Designing a nanobody against Campylobacter lactoferrin binding protein

The nanobody covers a mostly helical surface of Campylobacter lactoferrin binding protein, where methionines and leucines lie among acidic residues. All structures and binding changes here are computed, and none has been checked by experiment.

Target: MKKSLLFVALCAFAGQLAAAEMPAACEEYKKVSYDFIDSMAKQAQAQGKKDFDVAATKKEFEADYASIKKMSKEEQESTCNQGIAEVKELENMLKMMGSIK

Starting nanobody: QVQLQESGGGLVQAGGSLRLSCAASGNIDGLGVHGWYRQAPGKEREFVAGIKDSSTAYADSVKGRFTISRDNAKNTVYLQMNSLKPEDTAVYYCAAFNLNRLAMYWGQGTQVTVSS

Numbering is sequential along each chain, with no antibody scheme. Changes are always in the binder, and each candidate is compared with the baseline, the best design so far.

1. Are G to D at position 50 and N to L at position 100 predicted to improve on the baseline? No, they are a large step backward. G50 in CDR2 grazes target M93 and M97, and N100 in CDR3 grazes target F52, T57 and E60. The candidate has no reliable pose, so burying a charge against methionines is only a possible explanation.

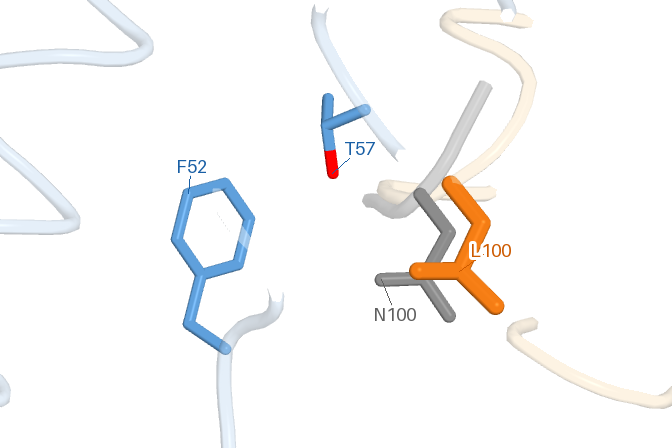
N to L at position 100 near target F52 and T57, overlaid on the baseline pose, with the old side chain gray, the new orange and target residues blue. Each close-up shows one of several predicted models, with close polar atoms joined by dashes; the text follows the consensus of the predictions, so the two can differ.

2. Should you prioritize K to Y at position 52 with S to L at position 55? There is no particular reason to, as predicted binding is about unchanged. Both CDR2 positions keep their contacts, 52 with target L94 and M97 and 55 with M97. Both also reach target S99, to no evident benefit.

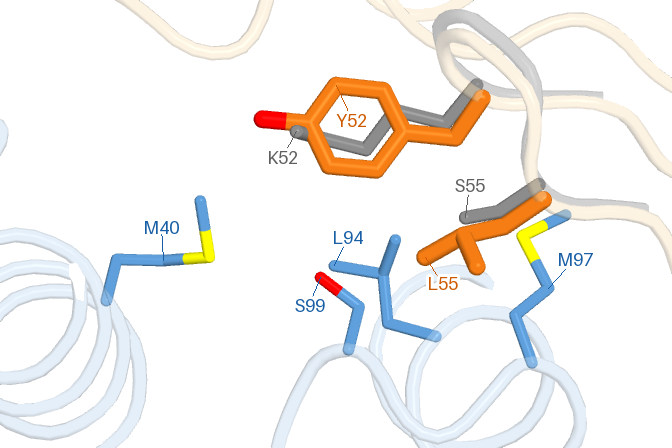
K to Y at position 52 and S to L at position 55, with target L94, M97 and S99.

3. How would binding shift with K to Y at position 52 and N to R at position 100? It is predicted to strengthen, and this becomes the baseline. Y52 adds target M40 and S99 to L94 and M97, a greasy patch that suits a ring. R100 only brushes target T57 and E60, though its charge may complement the glutamate. Neither change is tested alone.

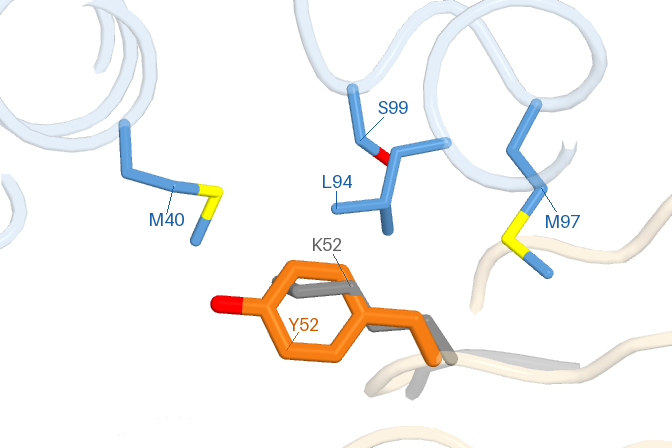
K to Y at position 52, with target M40, L94, M97 and S99.

4. With V to W at position 33, S to Y at position 55, T to M at position 56 and R to L at position 100, is binding more or less avid? Far less avid, by prediction, and no dependable pose emerges. V33 in CDR1 sits against target L90 and M93, where tryptophan may not fit, but the other changes could also be responsible.

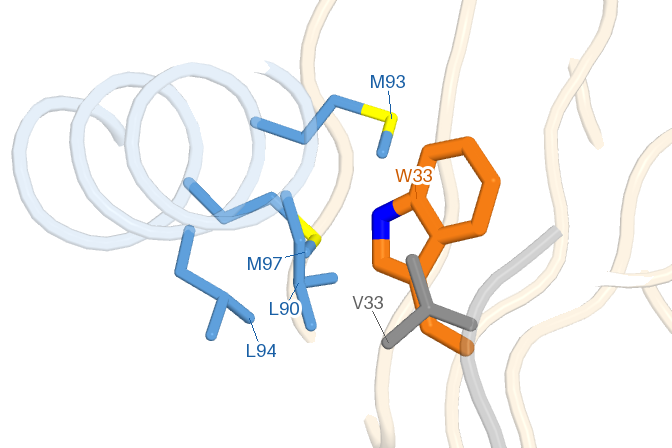
V to W at position 33, with target L90, M93, L94 and M97.

5. Do F to Y at position 97 and R to E at position 100 make the binder less sticky? Yes, it is predicted to be less sticky. F97 in CDR3 lies against target E89, L90 and M93, whereas Y97 keeps only L90. E100 gains a backbone hydrogen bond with target T57, but puts negative charge in the neighborhood of target E60.

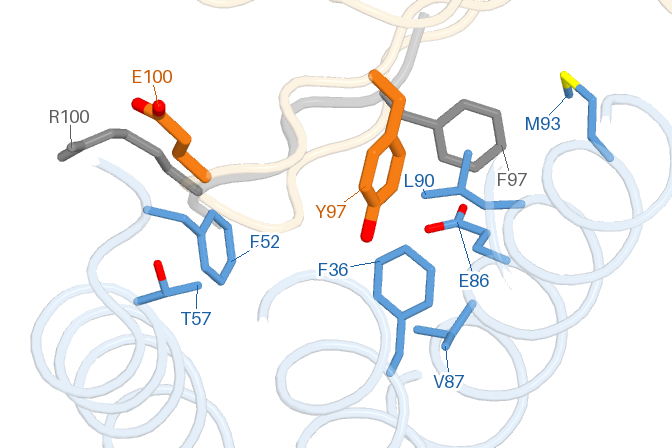
F to Y at position 97 and R to E at position 100, with target T57, L90 and M93.

6. Is a candidate with S to L at position 55, N to S at position 98, R to K at position 101 and A to K at position 103 an improvement? Yes, a predicted improvement, and the new baseline. The salt bridge to target D64 passes from position 101 to K103. L55 touches target S99 as well as M97, while position 98 remains without steady contact. Binder M104 gains a backbone hydrogen bond with target E86, and Y52 loses target M40. The credit cannot be divided.

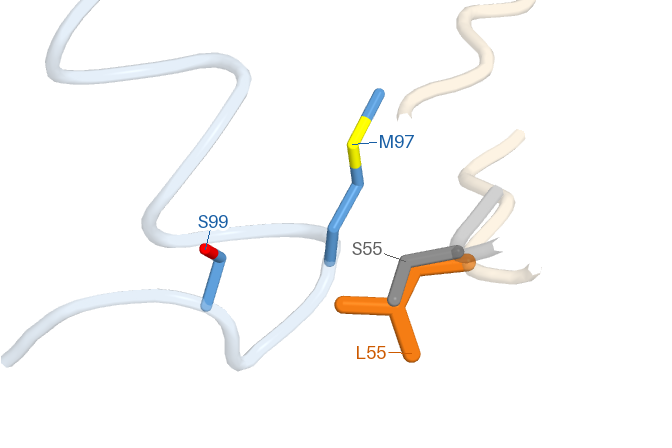
S to L at position 55, with target M97 and S99.

7. Does a candidate with I to T at position 28, G to S at position 30, H to F at position 34 and M to A at position 104 deserve priority? Yes, predicted binding rises, and it becomes the baseline. Positions 28 and 30 make no lasting contact, and 34 still only grazes target M93. A104 stays against target E86 without the hydrogen bond, and binder L99 loses target F36. These contacts do not explain the gain.

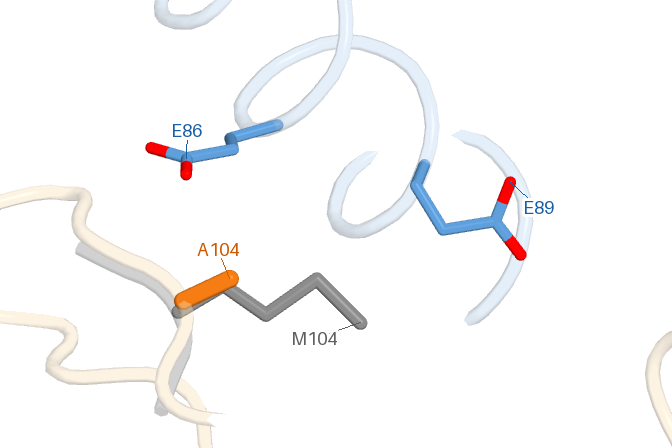
M to A at position 104, with target E86 and E89.

8. What happens with Y to L at position 52, L to E at position 55, T to V at position 56 and F to Y at position 97? Binding is expected to weaken. L52 hardly reaches target L94, M97 and S99, and E55 trades packing for a salt bridge to target K49. Y97 keeps its partners, but framework Y37 loses target E89, and binder D53 nears the like-charged target D51. The new bridge apparently cannot offset these costs.

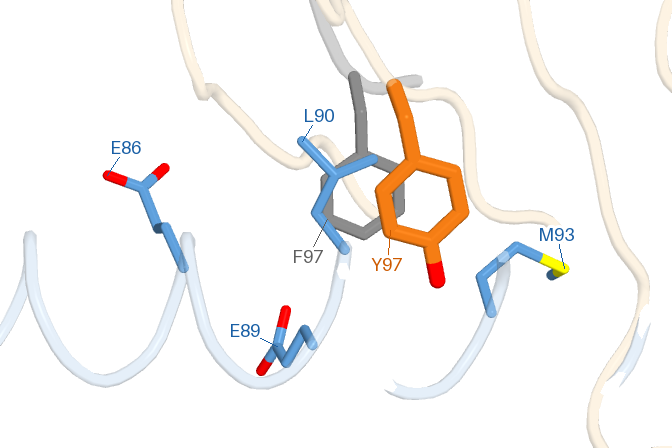
F to Y at position 97, with target E89, L90 and M93.

9. Do I to L at position 51, R to L at position 100, K to T at position 101 and K to P at position 103 raise or lower avidity? They lower predicted avidity sharply. L100 leaves target A56 and E60 for I37, P103 forfeits the bridge to target D64, and binder L102 loses target I37 and T57. Stripping positive charge from a loop facing acids plausibly contributes.

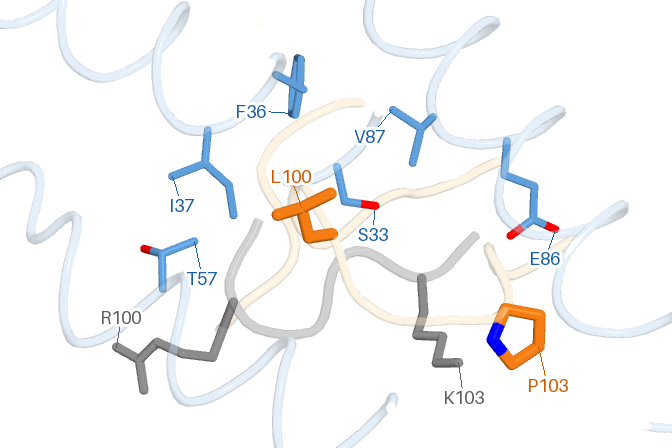
R to L at position 100 and K to P at position 103 near target I37, T57 and E86, with the baseline overlaid on the new pose.

10. Is stickiness lost with G to R at position 35 and L to I at position 99? Yes, a great deal in the prediction. R35 in CDR1 forms a salt bridge with target E89 and presses on M93, but binder Y37 and F97 both lose M93, which suggests crowding. I99 keeps target M40 and F52 but gives up L90.

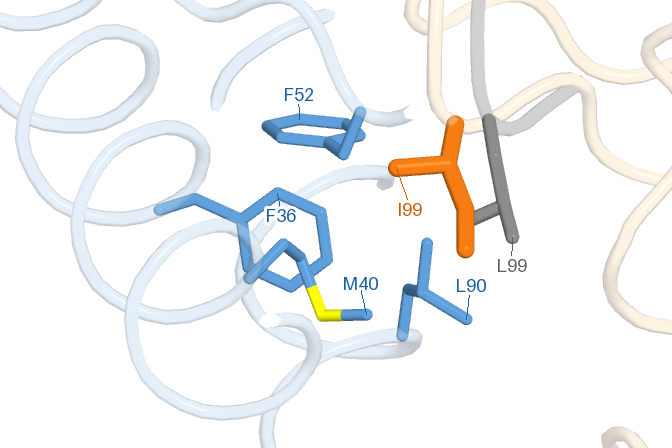
L to I at position 99, with target M40, F52 and L90.

11. Do D to G at position 53 and S to G at position 54 beat the baseline? No, they are predicted to be roughly equal, so the baseline stays. Binder D53 gives up its salt bridge to target K49, and position 54 has no steady contact either way. That bridge seems dispensable.

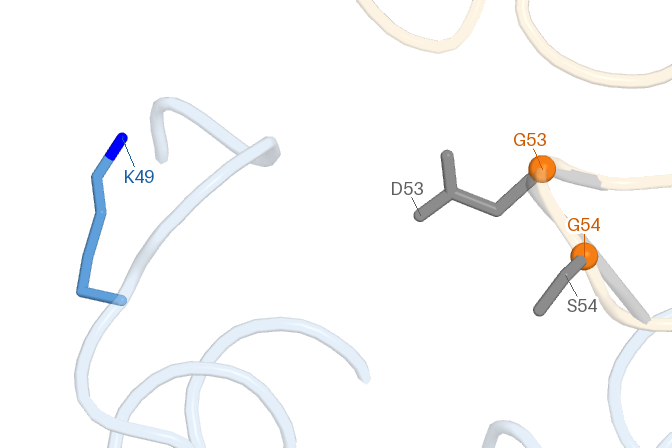
D to G at position 53 and S to G at position 54, with target K49.

12. Is it worth prioritizing G to Q at position 35, L to Y at position 55, F to Y at position 97 and R to E at position 100? No, predicted binding falls steeply. Q35 settles on target M93 while binder Y37 and Y97 lose it, again suggesting crowding. Y55 loses target S99, and E100 exchanges target A56 and E60 for F52 and T57.

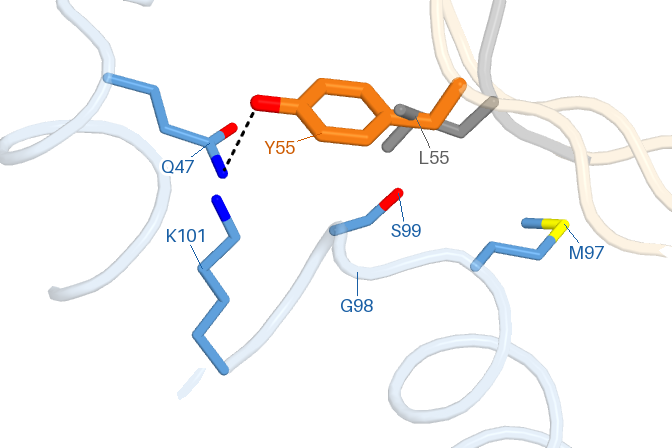
L to Y at position 55, with target Q47, M97 and S99.

13. How does binding respond to G to W at position 50 and F to M at position 97? It is predicted to weaken greatly. W50 meets target M97, and the new methionine spreads over target L90, M93, L94 and M97. Yet the pose shifts, and binder V33 loses its contacts and Y37 its hydrogen bond to target E89. The tryptophan may be pushing the binder aside.

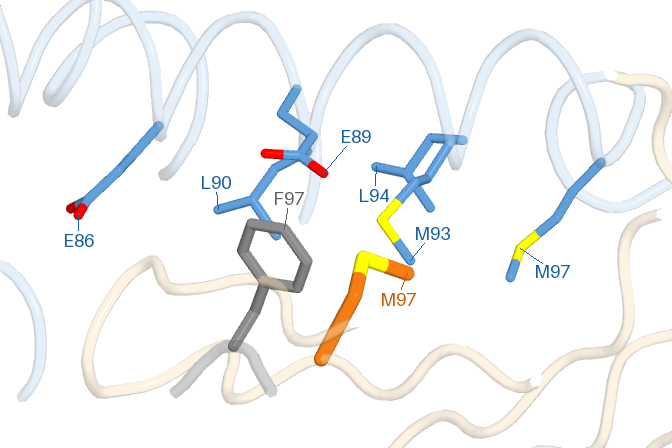
F to M at position 97, with target E89, L90, M93 and L94.

14. Would D to E at position 53 and L to V at position 99 bind more or less avidly? Less avidly, in the model. E53 preserves the bridge to target K49, and the shorter V99 swaps target F52 for F36. Binder R100 loses target A56 and L102 loses target T57, so CDR3 may be seated less well.

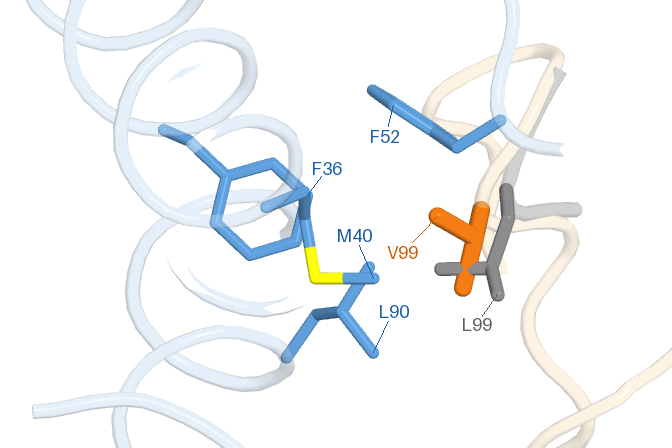
L to V at position 99, with target F36, M40, F52 and L90.

15. Does the binder grow less sticky with G to E at position 35, L to H at position 55, T to V at position 56 and R to E at position 100? Yes, far less sticky by prediction. E35 contacts target M93, while binder V33 loses target L90 and M93. H55 loses target S99, and E100 again leaves target E60. Both crowding and added negative charge are plausible causes.

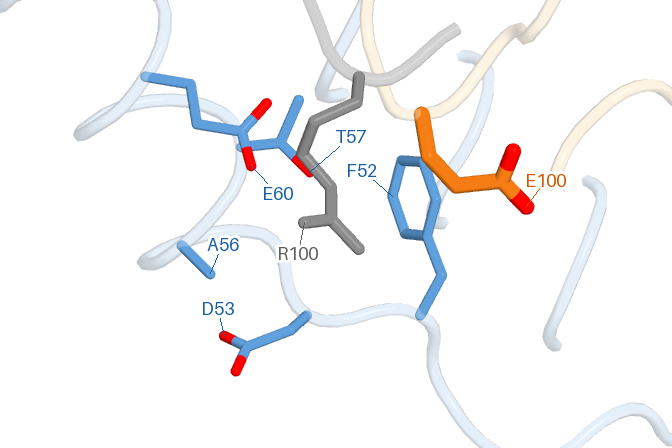
R to E at position 100, with target F52, A56, T57 and E60.

16. Are Y to F at position 52 and K to R at position 101 an advance? No, they are a predicted step backward. Binder F52 keeps target L94, M97 and S99 despite lacking the hydroxyl, and R101 gains a salt bridge to target D64. The contacts do not account for the decline.

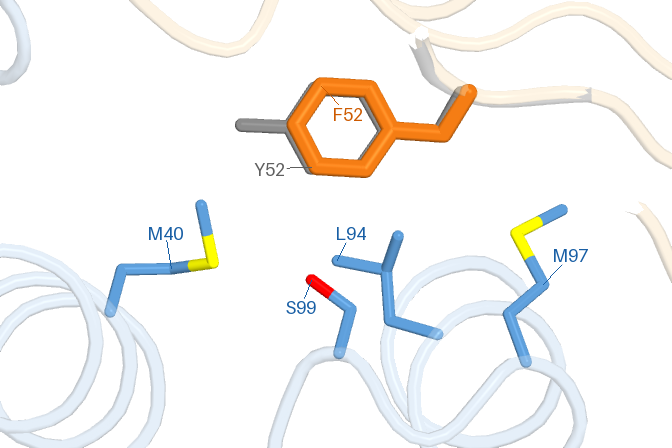
Y to F at position 52, with target L94, M97 and S99.

17. Would you prioritize G to E at position 50, L to F at position 55, F to I at position 97 and L to P at position 99? No, computed binding drops heavily. E50 hydrogen-bonds to target S99, but the pose moves. F55 leaves target M97, I97 loses target E89, and P99 loses target L90. As in candidate 13, filling position 50 and replacing binder F97 accompany the loss of the Y37 hydrogen bond to target E89.

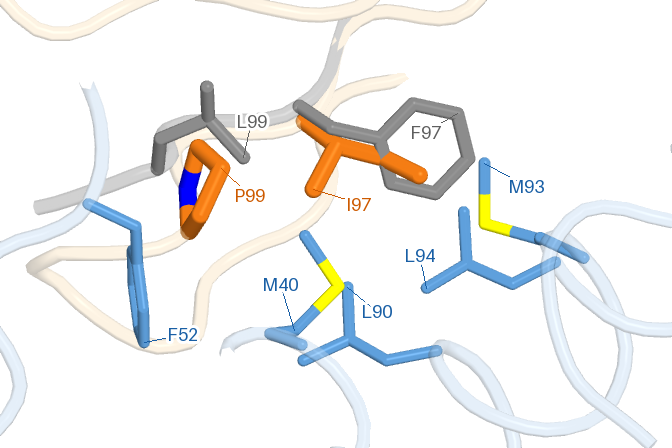
F to I at position 97 and L to P at position 99 near target M40, F52, L90 and M93, with the baseline overlaid on the new pose.

The best design is candidate 7, which also carries the changes from candidates 3 and 6. It has a confidently modelled interface and is predicted to bind far better than the start.

Final nanobody: QVQLQESGGGLVQAGGSLRLSCAASGNTDSLGVFGWYRQAPGKEREFVAGIYDSLTAYADSVKGRFTISRDNAKNTVYLQMNSLKPEDTAVYYCAAFSLRKLKAYWGQGTQVTVSS

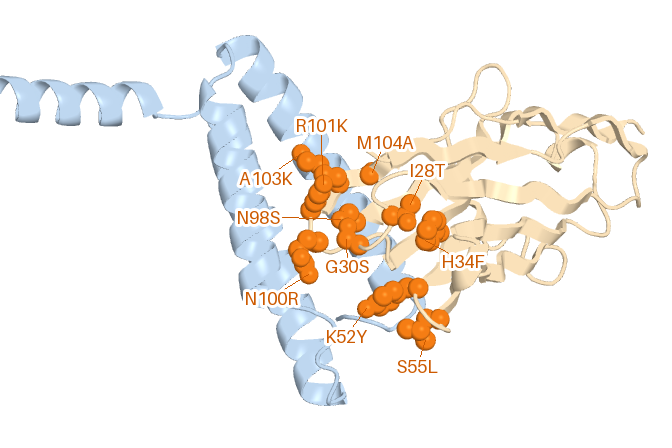
The final complex, with the target pale blue, the binder pale orange and side chains that differ from the start as orange spheres.

The predictions favor hydrophobic cover for the target stretch from L90 to M97, supplied by binder V33, Y37, F47, Y52, L55, A57 and F97, with Y37 also hydrogen-bonding to target E89. In CDR3 they favor leucines at 99 and 102 against target F36, I37, M40 and F52, and the basic R100 and K103 beside target E60 and D64.

They disfavor replacing the binder's glycines at 35 and 50, substituting its F97 or L99, and putting leucine or glutamate at 100, although each was tried only alongside other changes. A new salt bridge is no guarantee of a predicted gain, especially when it comes with lost packing around target L90 and M93.